# Designing a minibinder for a bacterial nucleotidyltransferase domain-containing protein

Target: MIKRKAITQELTPLIGKLKERLEKEEDVIFAYIIGSYAKGKAGPMSDIDIAVYLDRKKEEIFDRKISLNILITDILKTDEVDLVILNEASPLFVHHSLKNGKLLFSKDEKKRIAFLVKNLKEYFDMQYYYGRFKEAILKRIEEGKYGL

Starting binder: MSALRRFTREEREEIREELEYTLEFVEELLRKYRNNDIDPEDLIILIEIYLRVRQPLIILDLEEEEEEEEEEREN

A model of the two together, with the target as the first chain:
Amino acid sequence: MIKRKAITQELTPLIGKLKERLEKEEDVIFAYIIGSYAKGKAGPMSDIDIAVYLDRKKEEIFDRKISLNILITDILKTDEVDLVILNEASPLFVHHSLKNGKLLFSKDEKKRIAFLVKNLKEYFDMQYYYGRFKEAILKRIEEGKYGL
Amino acid sequence: MSALRRFTREEREEIREELEYTLEFVEELLRKYRNNDIDPEDLIILIEIYLRVRQPLIILDLEEEEEEEEEEREN
């Protein structure tokens, strides 16, 4: 028996309930819906991708992710949920997932922005093409072919 | 020949897309948080990234225009 169930329920009211319920969790500082649902490209077989940032120590995150996943699946009435804990996400994931993600709520905008800026800087510093490309750009500027 | 020609058009387009994606992200952050939601250190970082992304995009546009003009002369 195939365990995958198409999501047949109107999700807009359930996302509102999810936002309200997650906002009551003291340790959830901000949360996003990401992936295909954030881009408006979700099909009936698409997973619902939720990302959260927790006020939790590293050793507490594993157990908290389990309890949050149970909470989220209960509210959304489906097991087709992917929960990401942003505290441990890579800069690559953060950059490619959150720019087009939909912010559900934020309790601390300064912390959220600091998180985004930190990950954006790390992403930008890691990009291989920026290094090789930057060299070529600087050479073109030095040769006087393109003004700044 | 331009130092940028050592990159294929496909490679240059991939770089452009990543730079534009980054630029849009920086611009969204700067627009949304000018009202005291961003510490000065983070604002400086965003402005630095903005400037470092915008210059290469301008140069890529100029390179693409130059290539298009060359192709038109050959046709």

All structures and effects described here came from computational prediction and may not reflect real binding.

## The central loop and its flanking helices

The first variant changed binder Asp37 to Glu. This loop aspartate lay against target Glu109, close to its like charge. The mutation yielded a binder predicted to be equivalent to the starting one, which remained the working design. Glutamate kept the same contact and presumably the same repulsion.

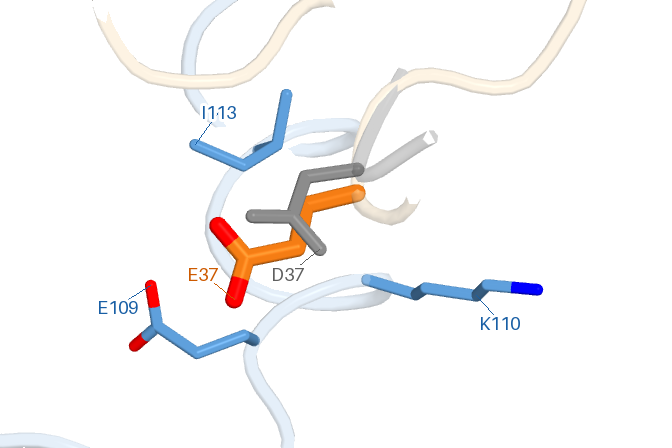
Asp37 to Glu beside target Glu109, Lys110 and Ile113, with the old side chain gray, the new one orange and target residues blue. These views use one predicted model apiece and draw its polar contacts as dashes; the discussion ignores those that don't recur across predictions.

The next variant combined Ser2 to Tyr, Glu18 to Tyr and Leu60 to Trp. Ser2 had grazed target Arg140, Glu18 had hydrogen-bonded to target Tyr123, and Leu60 had rested on target Phe133. Predicted binding deteriorated sharply. No reliable binding arrangement emerged; the added aromatic bulk may not have fitted, but no single mutation could be blamed.

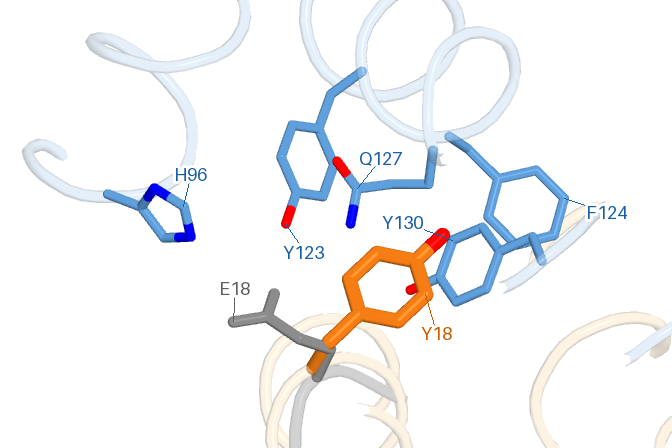
Glu18 to Tyr, overlaid on the earlier pose, near target His96, Tyr123 and Gln127.

Leu46, in the binder's third helix, sat against target Val117. With Leu46 to Met, predicted binding went down. Methionine still reached Val117, while binder Ala3 and Leu4 lost distant contacts. The longer, more flexible side chain may have seated the helix less well.

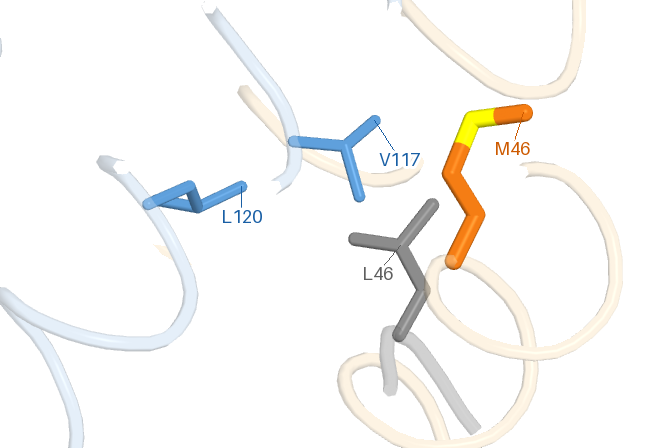
Leu46 to Met beside target Val117 and Leu120.

Asp37 to Asn returned to the acid facing target Glu109. This variant behaved as an improved binder in the prediction and became the working design. Asparagine kept the contact without the negative charge. Since glutamate had made little difference, relief of repulsion was the likely reason.

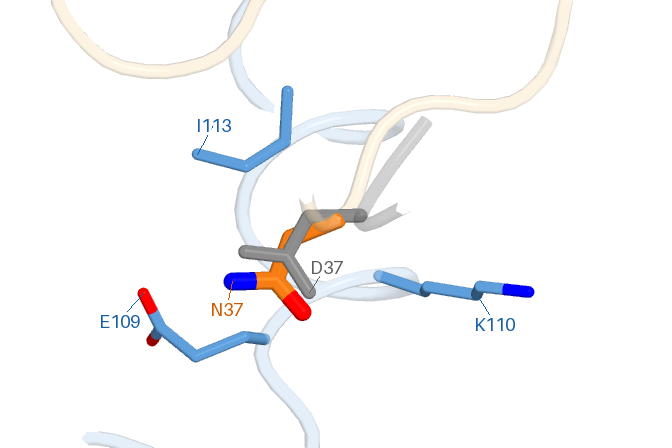
Asp37 to Asn beside target Glu109, Lys110 and Ile113.

## The ends of the third helix

Glu63 to Leu replaced a residue that, in the working design, formed a salt bridge with target Arg132. Predicted affinity sank. Leucine found no steady partner and the binder shifted, also losing the salt bridge from its Arg52 to target Asp125. At this stage, the Glu63 charge pair probably helped hold the pose.

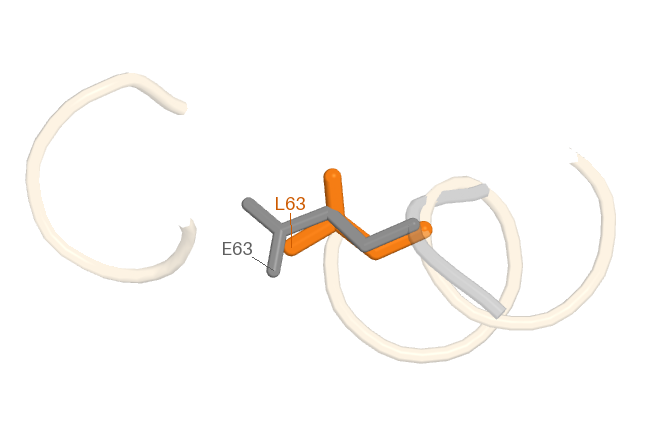
Glu63 to Leu, with the old binder overlaid on the new pose.

Arg34 to Pro altered a residue in the loop before this helix that had no lasting target contact. It yielded a binder predicted to be looser. Proline made no contact either, but neighbouring binder Tyr33 lost its hold on target Arg112 and Ile113. Proline restricts the backbone and may have reshaped the loop.

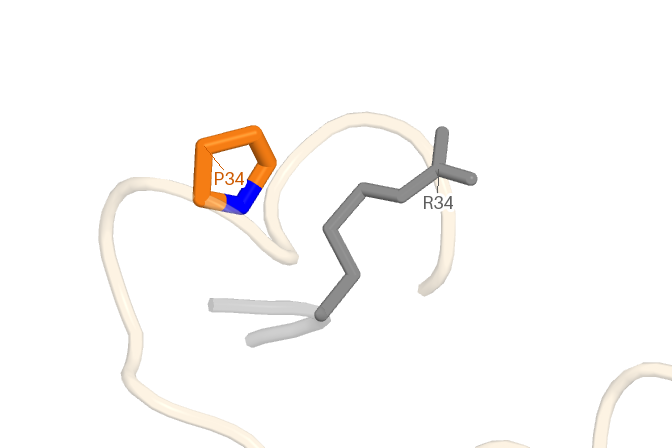
Arg34 to Pro, with the old binder overlaid on the new pose.

## The second helix and the outer contacts

Phe7 to Tyr, Thr22 to Gln and Gln55 to Val came together. Phe7 had lain against target Arg132 and Phe133, Thr22 had hydrogen-bonded to target His95, and Gln55 had touched target Ile137. Modelled binding fell far below that of the working design. Tyr7 and Val55 kept the old partners, whereas Gln22 turned to target Tyr123, Phe124 and Tyr129. Binder Glu18 and Tyr21 lost hydrogen bonds to target His96 and His95, suggesting that this patch had been disturbed.

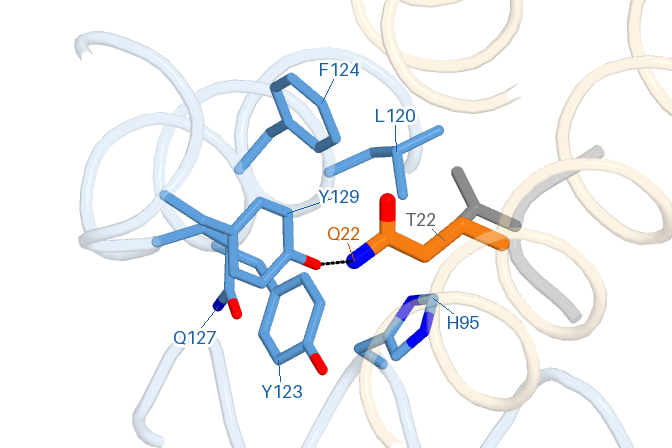
Thr22 to Gln among target His95, Tyr123, Phe124 and Tyr129.

Another variant joined Val26 to Leu, Ile38 to Leu and Leu62 to Met. The original residues had met target Leu120, Ile113 and, faintly, Arg140, respectively. Expected binding went down steeply. The complex could not be modelled with confidence, so the cause stayed unclear, though all three mutations changed shape while preserving hydrophobic character.

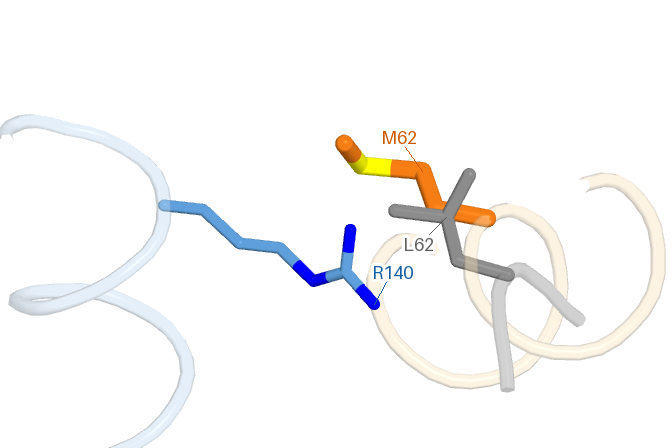
Leu62 to Met near target Arg140.

Arg5 to Gln, Leu60 to Met and Glu63 to Lys followed. Arg5 had shared a backbone hydrogen bond with target Arg132, Glu63 had paired with that arginine's charge, and Leu60 had touched target Phe133. The variant behaved as a compromised binder in the model. The pose moved, and none of the new residues held a steady contact. Charge reversal at position 63 was one plausible contributor.

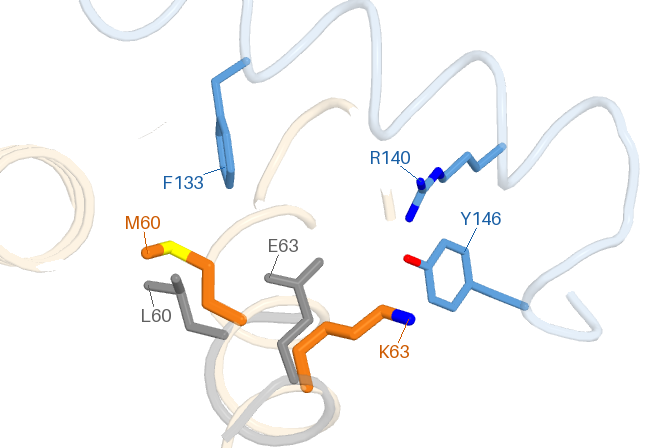
Glu63 to Lys and Leu60 to Met near target Phe133, Arg140 and Tyr146, with the old binder overlaid on the new pose.

Thr22 to Gln was then made alone, replacing the threonine bonded to target His95. Predicted affinity dropped far below the working design's. Glutamine only brushed His95 and nearby aromatic residues, and binder Tyr21 lost its hydrogen bonds to the backbone of target His95 and His96. The longer side chain apparently could not reproduce threonine's close fit.

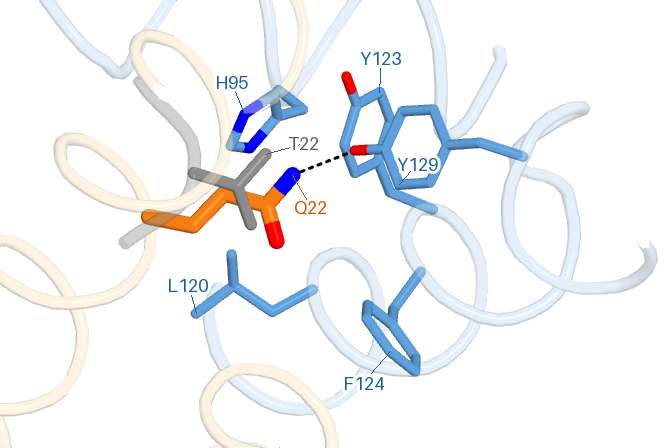
Thr22 to Gln near target His95, Tyr123, Phe124 and Tyr129.

Ser2 to Ala, Arg5 to Tyr and Glu18 to Arg formed the next variant. Ser2 had no steady partner, Arg5 had its backbone bond with target Arg132, and Glu18 had hydrogen-bonded to target His96 and Tyr123. Together they yielded a much looser binder by prediction. Ala2 stayed free, Tyr5 skimmed target Lys139, and Arg18 bonded to target Gln127 instead. Binder Tyr21 again lost its bond to target His95. A long, positive residue may have suited position 18 poorly, although its effect was not isolated.

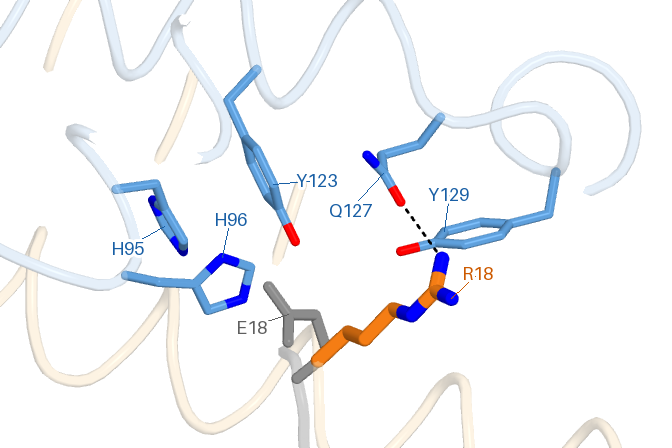
Glu18 to Arg near target His96, Tyr123 and Gln127.

Phe7 to Tyr, on its own, added a hydroxyl to the ring lying against target Arg132 and Phe133. Computed binding deteriorated greatly. No dependable pose was found. The hydroxyl may have been hard to accommodate, though the ring had kept its contacts in the earlier triple variant, leaving the cause uncertain.

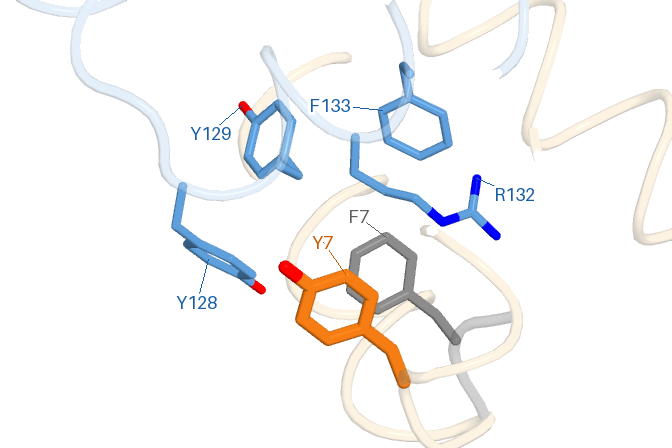
Phe7 to Tyr, overlaid on the earlier pose, near target Tyr129, Arg132 and Phe133.

Binder Glu66 formed a salt bridge with target Arg140. With Glu66 to Leu, predicted binding went down. Leucine merely grazed target Lys145, and several packing contacts elsewhere disappeared. An uncharged side chain probably had little to offer this basic edge of the target.

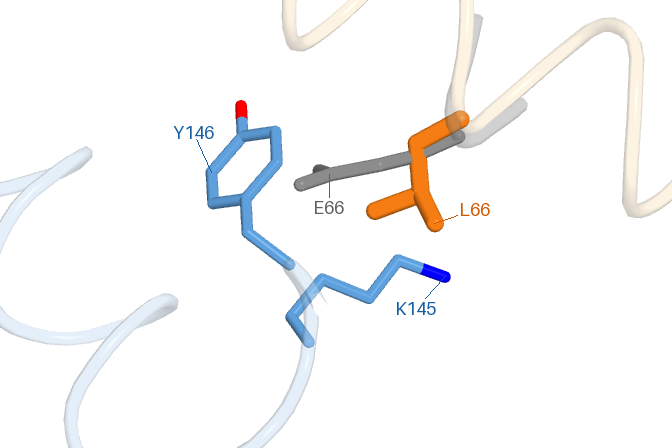
Glu66 to Leu near target Lys145 and Tyr146, with the old binder overlaid on the new pose.

Glu18 to Asp shortened the acid bonded to target His96 and Tyr123. The variant was modelled as an improved binder and became the working design, retaining Asn37. Aspartate kept the Tyr123 bond and exchanged His96 for target Tyr129. The shorter, less flexible side chain seemed well placed to accept hydrogen bonds from both tyrosine hydroxyls.

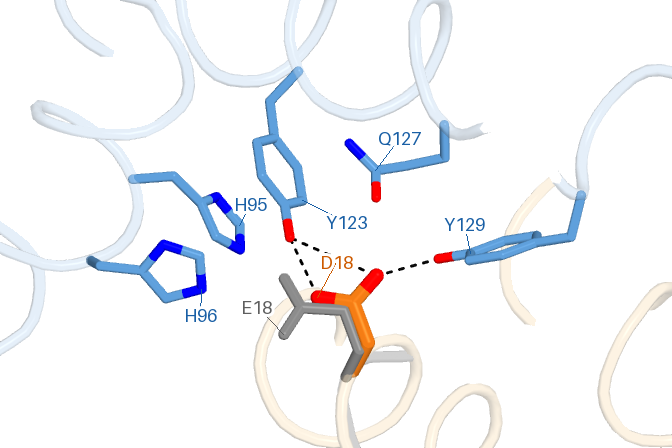
Glu18 to Asp near target His96, Tyr123 and Tyr129.

## The hydrophobic face and the histidine patch

Arg52 to Lys changed a residue that lay on target Phe124 and Tyr130, hydrogen-bonded to the latter and formed a salt bridge with target Asp125. Predicted affinity stayed about level, and the working design kept arginine. Lysine preserved the packing but neither polar interaction, suggesting that the side chain's hydrocarbon stretch mattered more than those bonds.

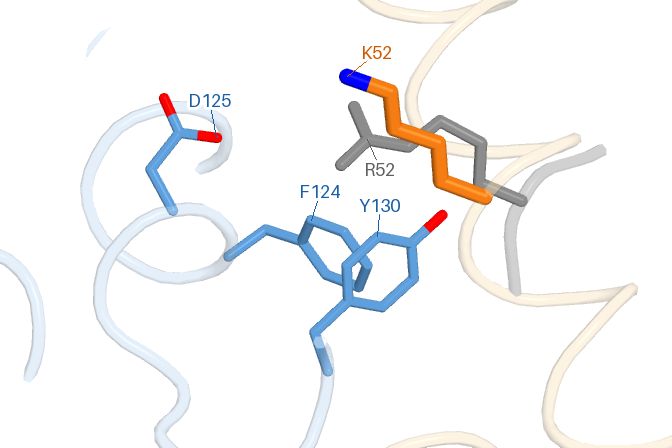
Arg52 to Lys beside target Phe124, Asp125 and Tyr130.

Leu46 to Ile revisited the contact with target Val117. It yielded a binder predicted to be far looser. Isoleucine still touched Val117, but binder Tyr21, Phe25 and Val26 lost packing on target His96, His95 and Leu120, respectively. Branching next to the backbone may have displaced the second helix. Taken with the methionine result, this pointed to a need for leucine's particular shape.

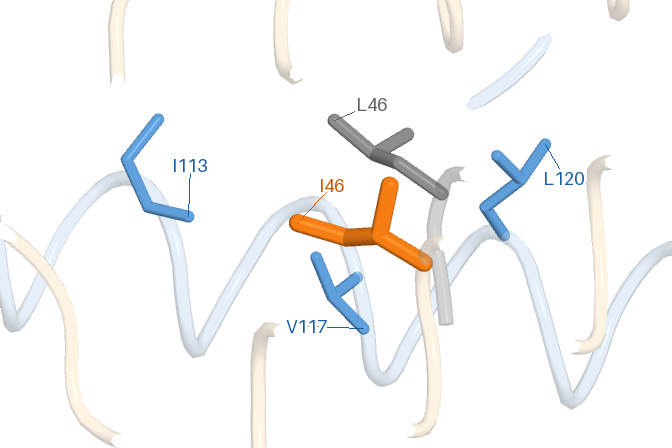
Leu46 to Ile near target Ile113, Val117 and Leu120.

Pro56 to Ala, Ile59 to Leu and Glu63 to Leu were made together. Pro56 had touched target Phe133, and Ile59 both Phe133 and Ile137. Glu63 by now only skirted target Ala136 and Arg140. Modelled binding improved, and all three mutations entered the working design. Ala56 and Leu59 kept the same partners, Leu63 had none, and binder Ile49 gained target Phe124, although the salt bridge from binder Glu66 was lost. Alanine and leucine favor helices, so a more regular third helix was a possible explanation, but no mutation could be credited alone. Leu63 may have cost less this time because the Glu63 salt bridge was already gone.

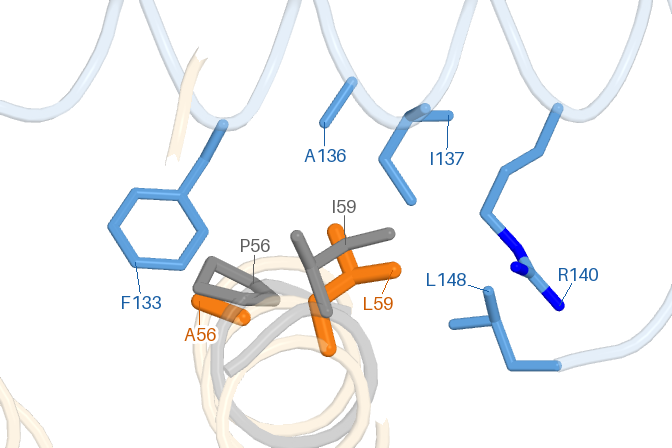
Ile59 to Leu and Pro56 to Ala near target Phe133, Ala136 and Ile137.

Thr22 to Leu removed the hydroxyl bonded to target His95. Expected binding went down sharply, and the mutation was not kept. Leucine packed against target His95 and Tyr123 without a hydrogen bond, and binder Tyr21 lost both bonds to the target backbone, as it had with glutamine alone. A larger residue here, polar or not, appeared to unseat that tyrosine.

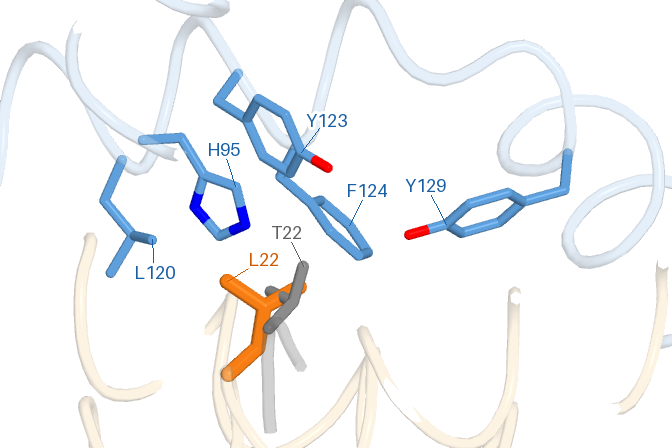
Thr22 to Leu near target His95, Tyr123 and Tyr129.

## The assembled interface

The best design carried Glu18 to Asp, Asp37 to Asn, Pro56 to Ala, Ile59 to Leu and Glu63 to Leu. Its interface was modelled with confidence, and it was predicted to bind far better than the starting binder.

Final binder: MSALRRFTREEREEIREDLEYTLEFVEELLRKYRNNNIDPEDLIILIEIYLRVRQALILLDLLEEEEEEEEEREN

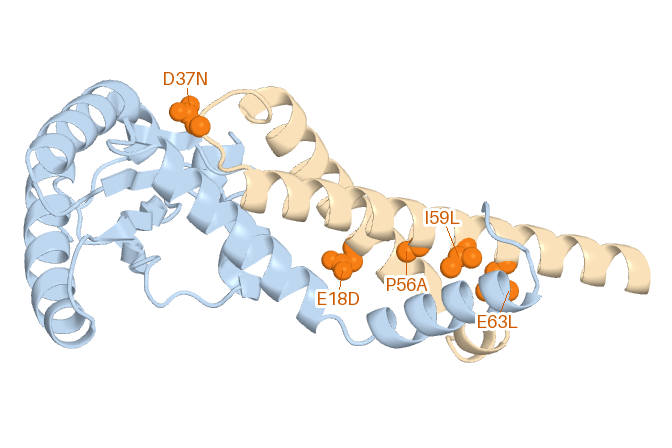
The final complex, with the target pale blue, the binder pale orange and side chains that differ from the start as orange spheres.

## What the target wants

Around target His95 and His96, the predictions favored a small hydrogen-bonding residue, binder Thr22, beside a Tyr21 able to reach the target backbone. They favored a short acid at binder position 18, between target Tyr123 and Tyr129, and a neutral amide at position 37, facing target Glu109.

Along the hydrophobic face, the models preferred binder Leu46 on target Val117 and Phe7 near target Arg132. Binder position 52 accepted either arginine or lysine across target Phe124 and Tyr130. Ala56 and Leu59, on target Phe133 and Ile137, were favored as part of a set with Leu63.

The predictions argued against larger residues at binder position 22, a hydroxyl on the ring at 7, methionine or isoleucine at 46, an acid at 37 and proline at 34. They also disfavored replacing Glu63 or Glu66 alone with leucine while it was paired with a target arginine.